# Designing a minibinder for a PPOX class probable F420-dependent enzyme

How does a small protein grip a surface where arginines, aspartates and serines lie among a few hydrophobic side chains? Each polar group it buries gives up water and needs a new partner, while each nonpolar patch needs a matching shape. This site on a PPOX class probable F420-dependent enzyme poses both problems to a 71-residue minibinder.

Target sequence: MSASGAAAEPEPITPAEPVAERPYMPGYGIQGPDEGSGLLPWSWAVERLQAARNFWVCTVRPDGRPHAMPVWGAWSGEALLFSSSVPSRKMVNLRLNPQVVVTTEEAENPVVIEGRAHVLTEQRDLQRFIDLVNSKYATRYRVDFLDPEVNATVAVRPQSVFGLRQGDFTGSPTRWSFAT

Starting binder: MTEEEKEDDLIYEAVMKIAKEIMKQMVDEDDAYELAFVDIDRSGNDVRATFNFLNGSSLIVDLDVEELKKQ

Predicted structure:
């Protein structure tokens, strides 16, 4: 968390790159941020989010027990999008507690998103998501597949993301932190 | 609109009606899985819709194009 400058110098508000730093991992021999591979760029994580076919969605039940279930997912440029039937356990959980973890299925070069779930209902958003799904998975769904009465469309906006490269365990771990 | 396009729309609408009914009835118990994708295979008047779930199971529904046209 960096402070703004001392003077009131308004800067344009643009979609900011997340702040990258080494995660806190004492005792693992983690190298400094300029050693090994260095801090991984956010584009490295985005490439994996775009390429991964399946994601684990981890939610919290009302009684506090964790729940995990795989989904298809697509990276929108700012959020990890997925859909799930409205009565599903993950949607029941998310309606009561929108804190969520979504991770790529591969553990060796993981991208682990800690974020907040938002349900999308606007036709423009649904159409964009179905277009991403059709392109990624070679399907031909029309937007009515995402009818909100039966099929919830969820955007997971990242708050903190972790990743590392298997080939450089001590020199690649990176945590990306997002404003707000 | 071609006759082929009208038939494709009719088939798609029938399949999506079934998919929506499946979603309305799903309760995500520990062993329940989401509907992942639907395959539609047509051979002439015969259509096979395969509703595939994330756990690897599937539901197969066979449809008849001429019967769909009567609705």

Every structure and outcome here is a computational prediction, not a laboratory measurement. Each design is made from the current lead, the best so far, and compared with it. Substituted residues always belong to the binder, and their contact partners to the target.

## The first helix and the loops

Design 1 changes Tyr12 to Gln, Met23 to His and Val27 to Ala. Tyr12 lies against target Arg142, hydrogen-bonding to its backbone and to Asp144. Met23 nestles among Phe145, Val150 and Asn151, and Val27 grazes Pro87. The binder bearing these substitutions is predicted to engage the target less tightly than the start. No reliable bound arrangement emerges, so the cause cannot be traced.

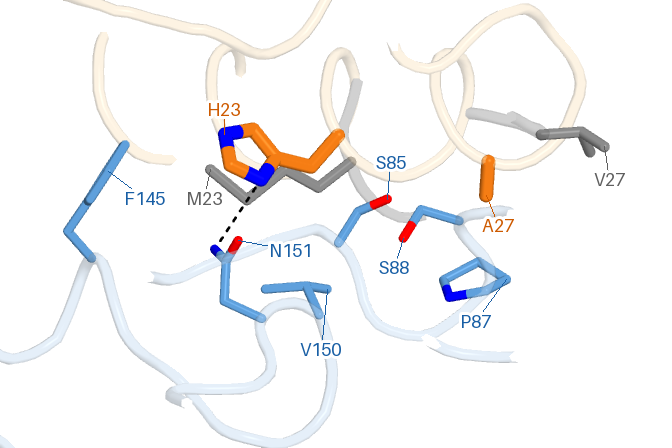
Met23 to His and Val27 to Ala near target Pro87, Phe145 and Val150, with old side chains gray, new ones orange and target residues blue. Each close-up shows one of several predicted models, with close polar atoms joined by dashes; the text follows the consensus of the predictions, so the two can differ.

Design 2 changes Tyr12 to Asp, Asp28 to Thr and Phe37 to Tyr. Tyr12 holds target Arg142 and Asp144, Asp28 brushes Arg89, and Phe37 rests on Trp72. The predicted affinity trails that of the start. The binder's placement is uncertain, though losing the ring at position 12 may contribute.

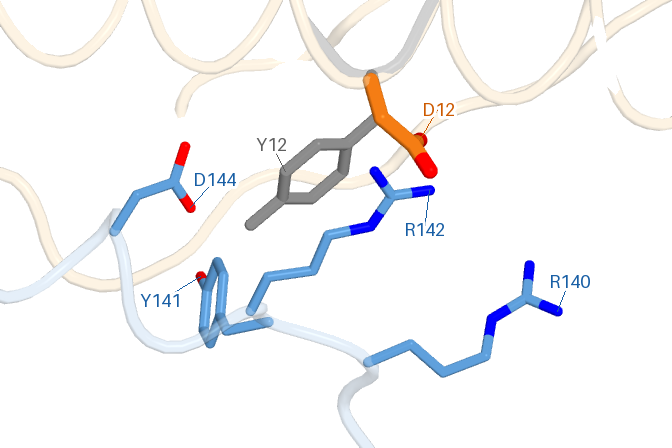
Tyr12 to Asp, overlaid on the earlier design's pose, near target Arg142 and Asp144.

Design 3 changes Glu34 to Trp and Leu54 to Val, both in loops. Glu34 hydrogen-bonds to target Ser84 and the Ser85 backbone and pairs with Lys90, while Leu54 skims Pro70. With these substitutions, the modelled binder appears to bind less tightly. Its position is unresolved, but an indole cannot replace a carboxylate's salt bridge.

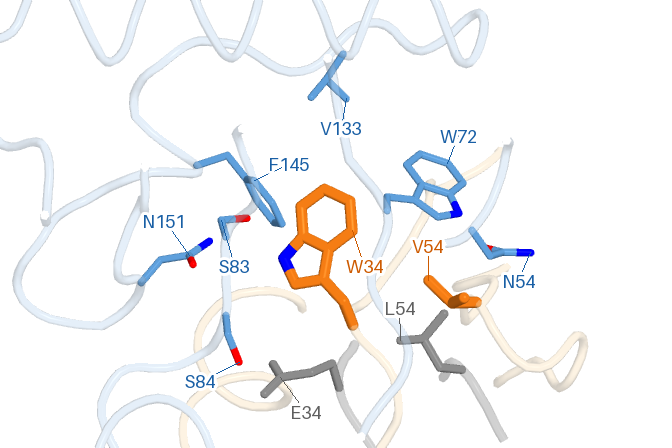
Glu34 to Trp and Leu54 to Val near target Trp72, Ser84 and Phe145.

Design 4 changes Tyr12 to Leu, beside target Arg142 and Asp144, and Met26 to Phe, at the fringe of Ser85, Pro87 and Ser88. The model says the pair weakens the interface. It offers no trustworthy contacts, although leucine's lack of a hydroxyl is one possible cost.

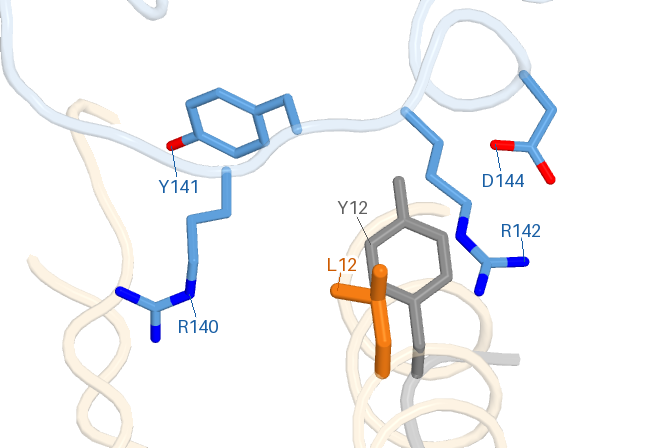
Tyr12 to Leu beside target Arg142 and Asp144.

Design 5 changes Met16 to Arg and Leu54 to Ser. Met16 leans on target Tyr141 and Phe145, and Leu54 just reaches Pro70. Relative to the start, the pair is predicted to disfavor complex formation. No dependable complex results; perhaps a charge suits the aromatic patch poorly. The start remains the current lead.

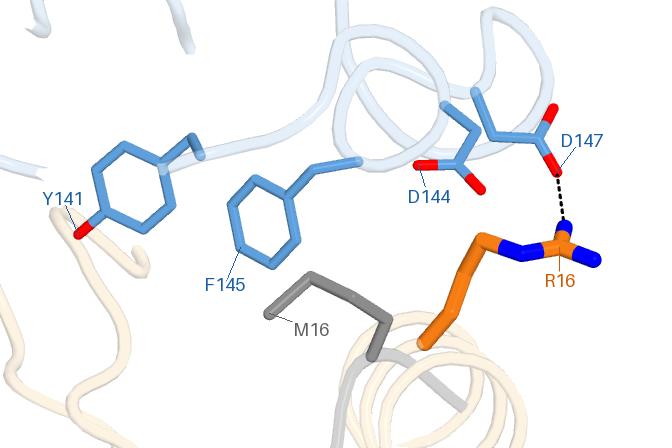
Met16 to Arg near target Tyr141, Asp144 and Phe145.

## Around target Tyr141 and Phe145

Design 6 changes Glu13 to Asp and Val38 to Ile. Glu13, on the first helix, has no steady partner, while Val38, on the first strand, makes a backbone hydrogen bond to target Tyr141. This binder is predicted to engage the target far more tightly and becomes the current lead. Ile38 packs against Tyr141, whereas Asp13 sits near the like charge of Asp144. Isoleucine's extra methyl group is a plausible benefit, but neither substitution is tested alone.

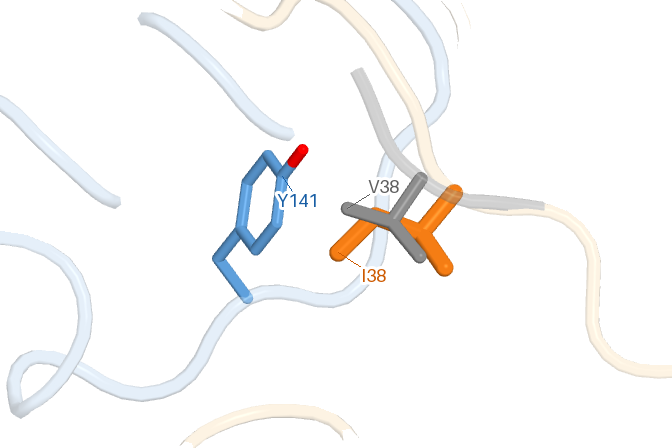
Val38 to Ile beside target Tyr141.

Design 7 changes Met16 to Leu, Met26 to Thr and Leu54 to Met. In the current lead, Met16 contacts target Phe145, Met26 meets Ser85, and Leu54 lies on Val71 and Trp72. The computed affinity exceeds the lead's, so all three carry forward. Leu16 covers Asp144 and Phe145, Thr26 grazes Pro87, and Met54 settles on Met69 and Pro70. Better nonpolar fit may explain the shared gain.

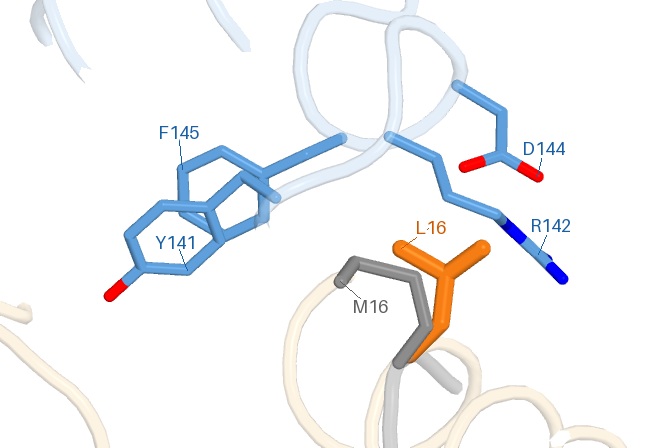
Met16 to Leu near target Asp144 and Phe145.

## The helix and the loop facing the target's arginines

Design 8 changes Tyr12 to Ala, Val27 to Ser and Glu29 to Tyr. Tyr12 holds target Arg142, Val27 touches Ser88, and Glu29 now forms salt bridges with Arg61, Arg65 and Arg89. With these substitutions, the binder is expected to bind far less tightly. It cannot be placed reliably, and lost packing and lost charge may both matter.

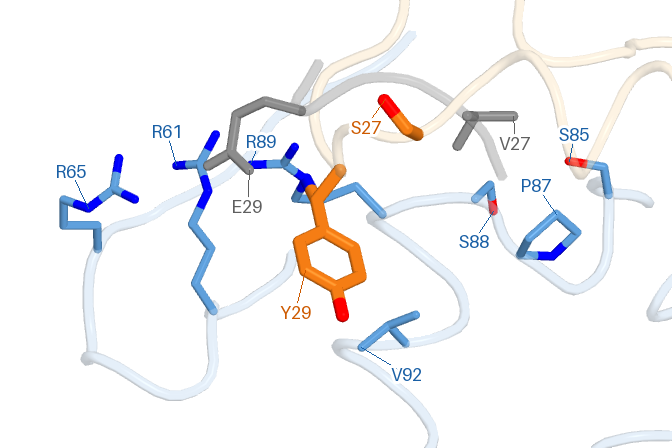
Glu29 to Tyr and Val27 to Ser near target Arg61, Arg65, Ser88 and Arg89.

Design 9 changes Tyr12 to Glu, against target Arg142, and Glu29 to Gln, in the arginine cluster. The model says this greatly weakens the interface. Glu12 only brushes Arg140 and Arg142, and Gln29 hydrogen-bonds to Arg89 without salt bridges. The amide probably replaces the charge poorly, though the missing ring confounds the comparison.

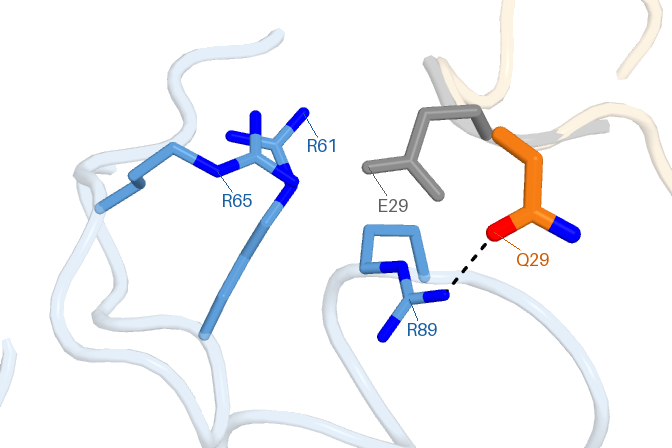
Glu29 to Gln among target Arg61, Arg65 and Arg89.

Design 10 changes Lys24 to Arg and Thr26 to Pro. Lys24 rests on target Val150, and Thr26 skims Pro87. The pair seems to favor complex formation in the model, giving a new current lead. Both positions keep their contacts, while binder Val27 gains packing against Pro87. Proline may steady the loop, but the contacts explain little.

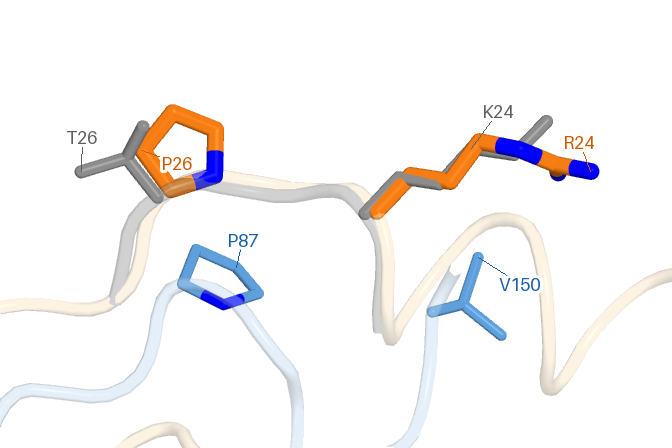
Lys24 to Arg and Thr26 to Pro near target Val150 and Pro87.

Design 11 changes Asp13 to Ala and Leu16 to Arg. Asp13 now pairs with target Arg142, and Leu16 covers Asp144 and Phe145. The resulting binder is predicted to engage the target far less tightly than the current lead. Ala13 has no steady partner, and binder Met23 loses Phe145. New salt bridges, from Arg16 to target Asp144 and Arg24 to target Glu149, apparently fail to compensate, perhaps because charges must shed water to pair.

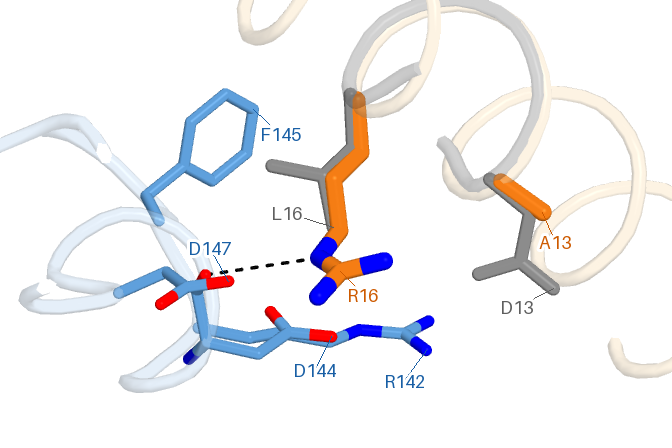
Leu16 to Arg and Asp13 to Ala near target Arg142, Asp144 and Phe145.

Design 12 changes Leu16 to Val, over target Asp144 and Phe145, and Glu29 to Met, in the arginine cluster. The predicted affinity falls far behind the current lead's. Val16 scarcely reaches Asp144, and Met29 merely brushes His67 and Arg89. Shorter reach and missing salt bridges probably both contribute.

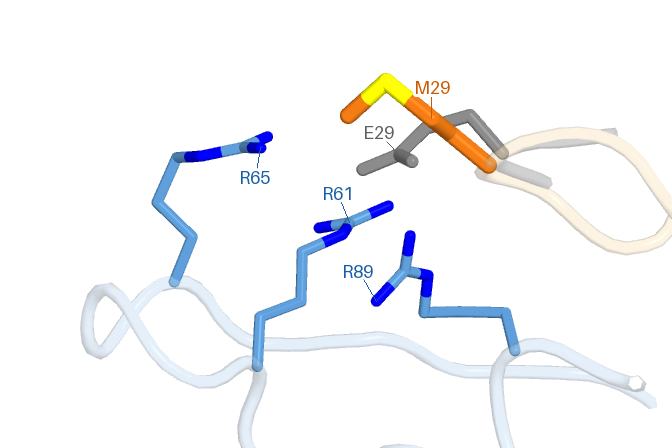
Glu29 to Met near target Arg61, Arg65 and Arg89.

Design 13 changes Asp13 to Gln, Gln25 to Phe and Glu29 to Asp. Asp13 pairs with target Arg142, Gln25 grazes Pro87, and Glu29 bridges the cluster. With these substitutions, the modelled binder appears to bind less tightly. Gln13 loses the salt bridge, Phe25 stays peripheral, and Asp29 keeps Arg61 and Arg89 but misses Arg65. Length may therefore matter alongside charge.

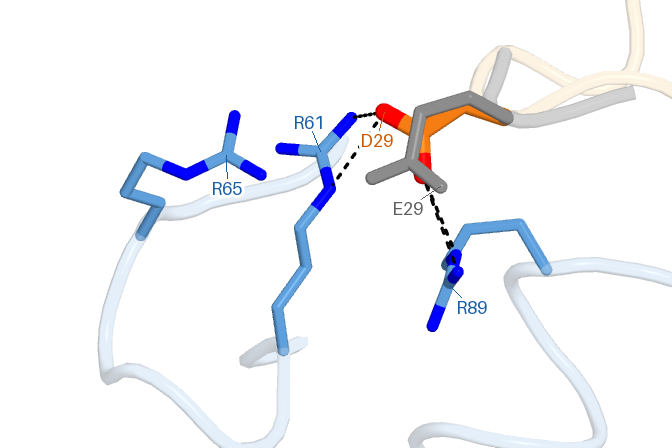
Glu29 to Asp near target Arg61, Arg65 and Arg89.

Design 14 changes Asp28 to Thr, at the edge of target Arg89, and Glu29 to Phe, within the cluster. The model says the pair sharply weakens the interface. Neither new residue holds a steady contact, suggesting that this positive surface needs an acidic partner.

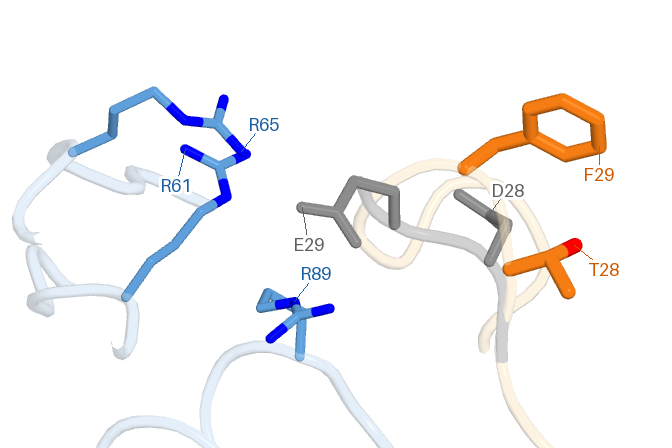
Glu29 to Phe and Asp28 to Thr near target Arg61, Arg65 and Arg89.

## Around the target's serines

Design 15 changes Glu29 to Arg and Glu34 to Asp. Glu29 pairs with the target arginines, and Glu34 with Ser84, Ser85 and Lys90. Relative to the current lead, the pair is predicted to disfavor complex formation. Asp34 preserves its contacts, but Arg29 makes only glancing ones, and binder Asp31 loses Ser88 and Arg89. Charge reversal is the likelier cause, perhaps softened by a new salt bridge from binder Asp30 to Arg89.

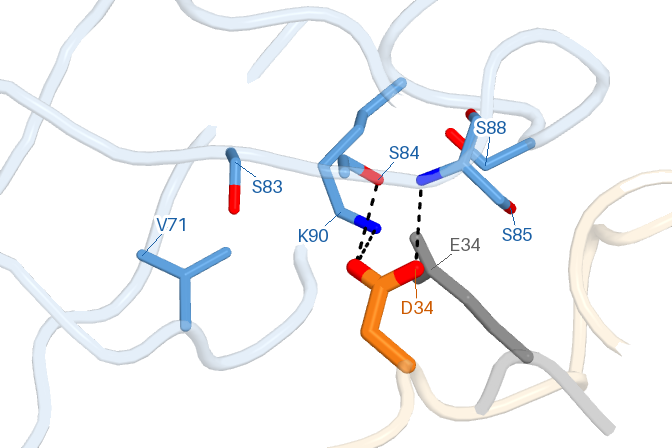
Glu34 to Asp near target Ser84, Ser85 and Lys90.

Design 16 changes Met23 to Arg, Pro26 to Thr and Val27 to Pro. Met23 sits among target Ser85, Phe145, Val150 and Asn151, Pro26 skims Pro87, and Val27 rests on Pro87 and Ser88. This binder is expected to engage the target less tightly than the current lead. Arg23 hydrogen-bonds to Asn151 and the Phe145 backbone but leaves Ser85 and Val150, while Thr26 gains packing and Pro27 loses it. The added polar contacts may not repay the lost nonpolar fit.

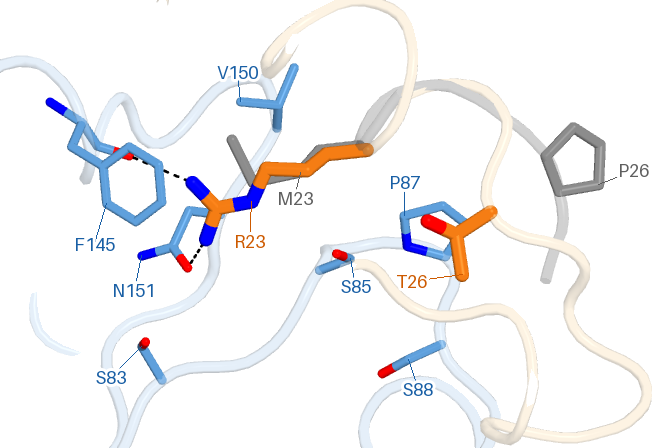
Met23 to Arg and Pro26 to Thr near target Ser85, Pro87, Phe145 and Asn151.

## The whole interface

Design 10 ranks best overall, with predicted binding far stronger than the start's. It carries Glu13 to Asp, Met16 to Leu, Lys24 to Arg, Met26 to Pro, Val38 to Ile and Leu54 to Met.

Final binder: MTEEEKEDDLIYDAVLKIAKEIMRQPVDEDDAYELAFIDIDRSGNDVRATFNFMNGSSLIVDLDVEELKKQ

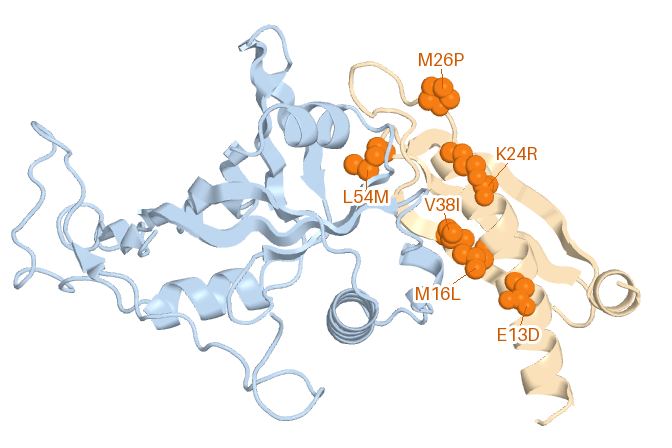
The final complex, with the target pale blue, the binder pale orange and side chains that differ from the start as orange spheres.

Because substitutions always come in groups, preferences at single positions remain inferences. Along the binder's helix, the predictions favor tyrosine at 12 and aspartate at 13 against target Arg142, with leucine at 16 and methionine at 23 around target Phe145. Binder Lys20, never varied, pairs with target Asp147. Nonpolar residues also suit binder positions 27, 38 and 54, facing target Pro87, Tyr141 and Pro70 respectively.

In the loop after the helix, the predictions favor acids: glutamate at 29 for target Arg61, Arg65 and Arg89, and a carboxylate at 34 for target Ser84 and Lys90, supported by binder Asp30 and Asp31. They argue against removing the ring at 12, neutralizing or reversing the charge at 29, and placing arginine at 16 or 23, even where it offers new polar contacts.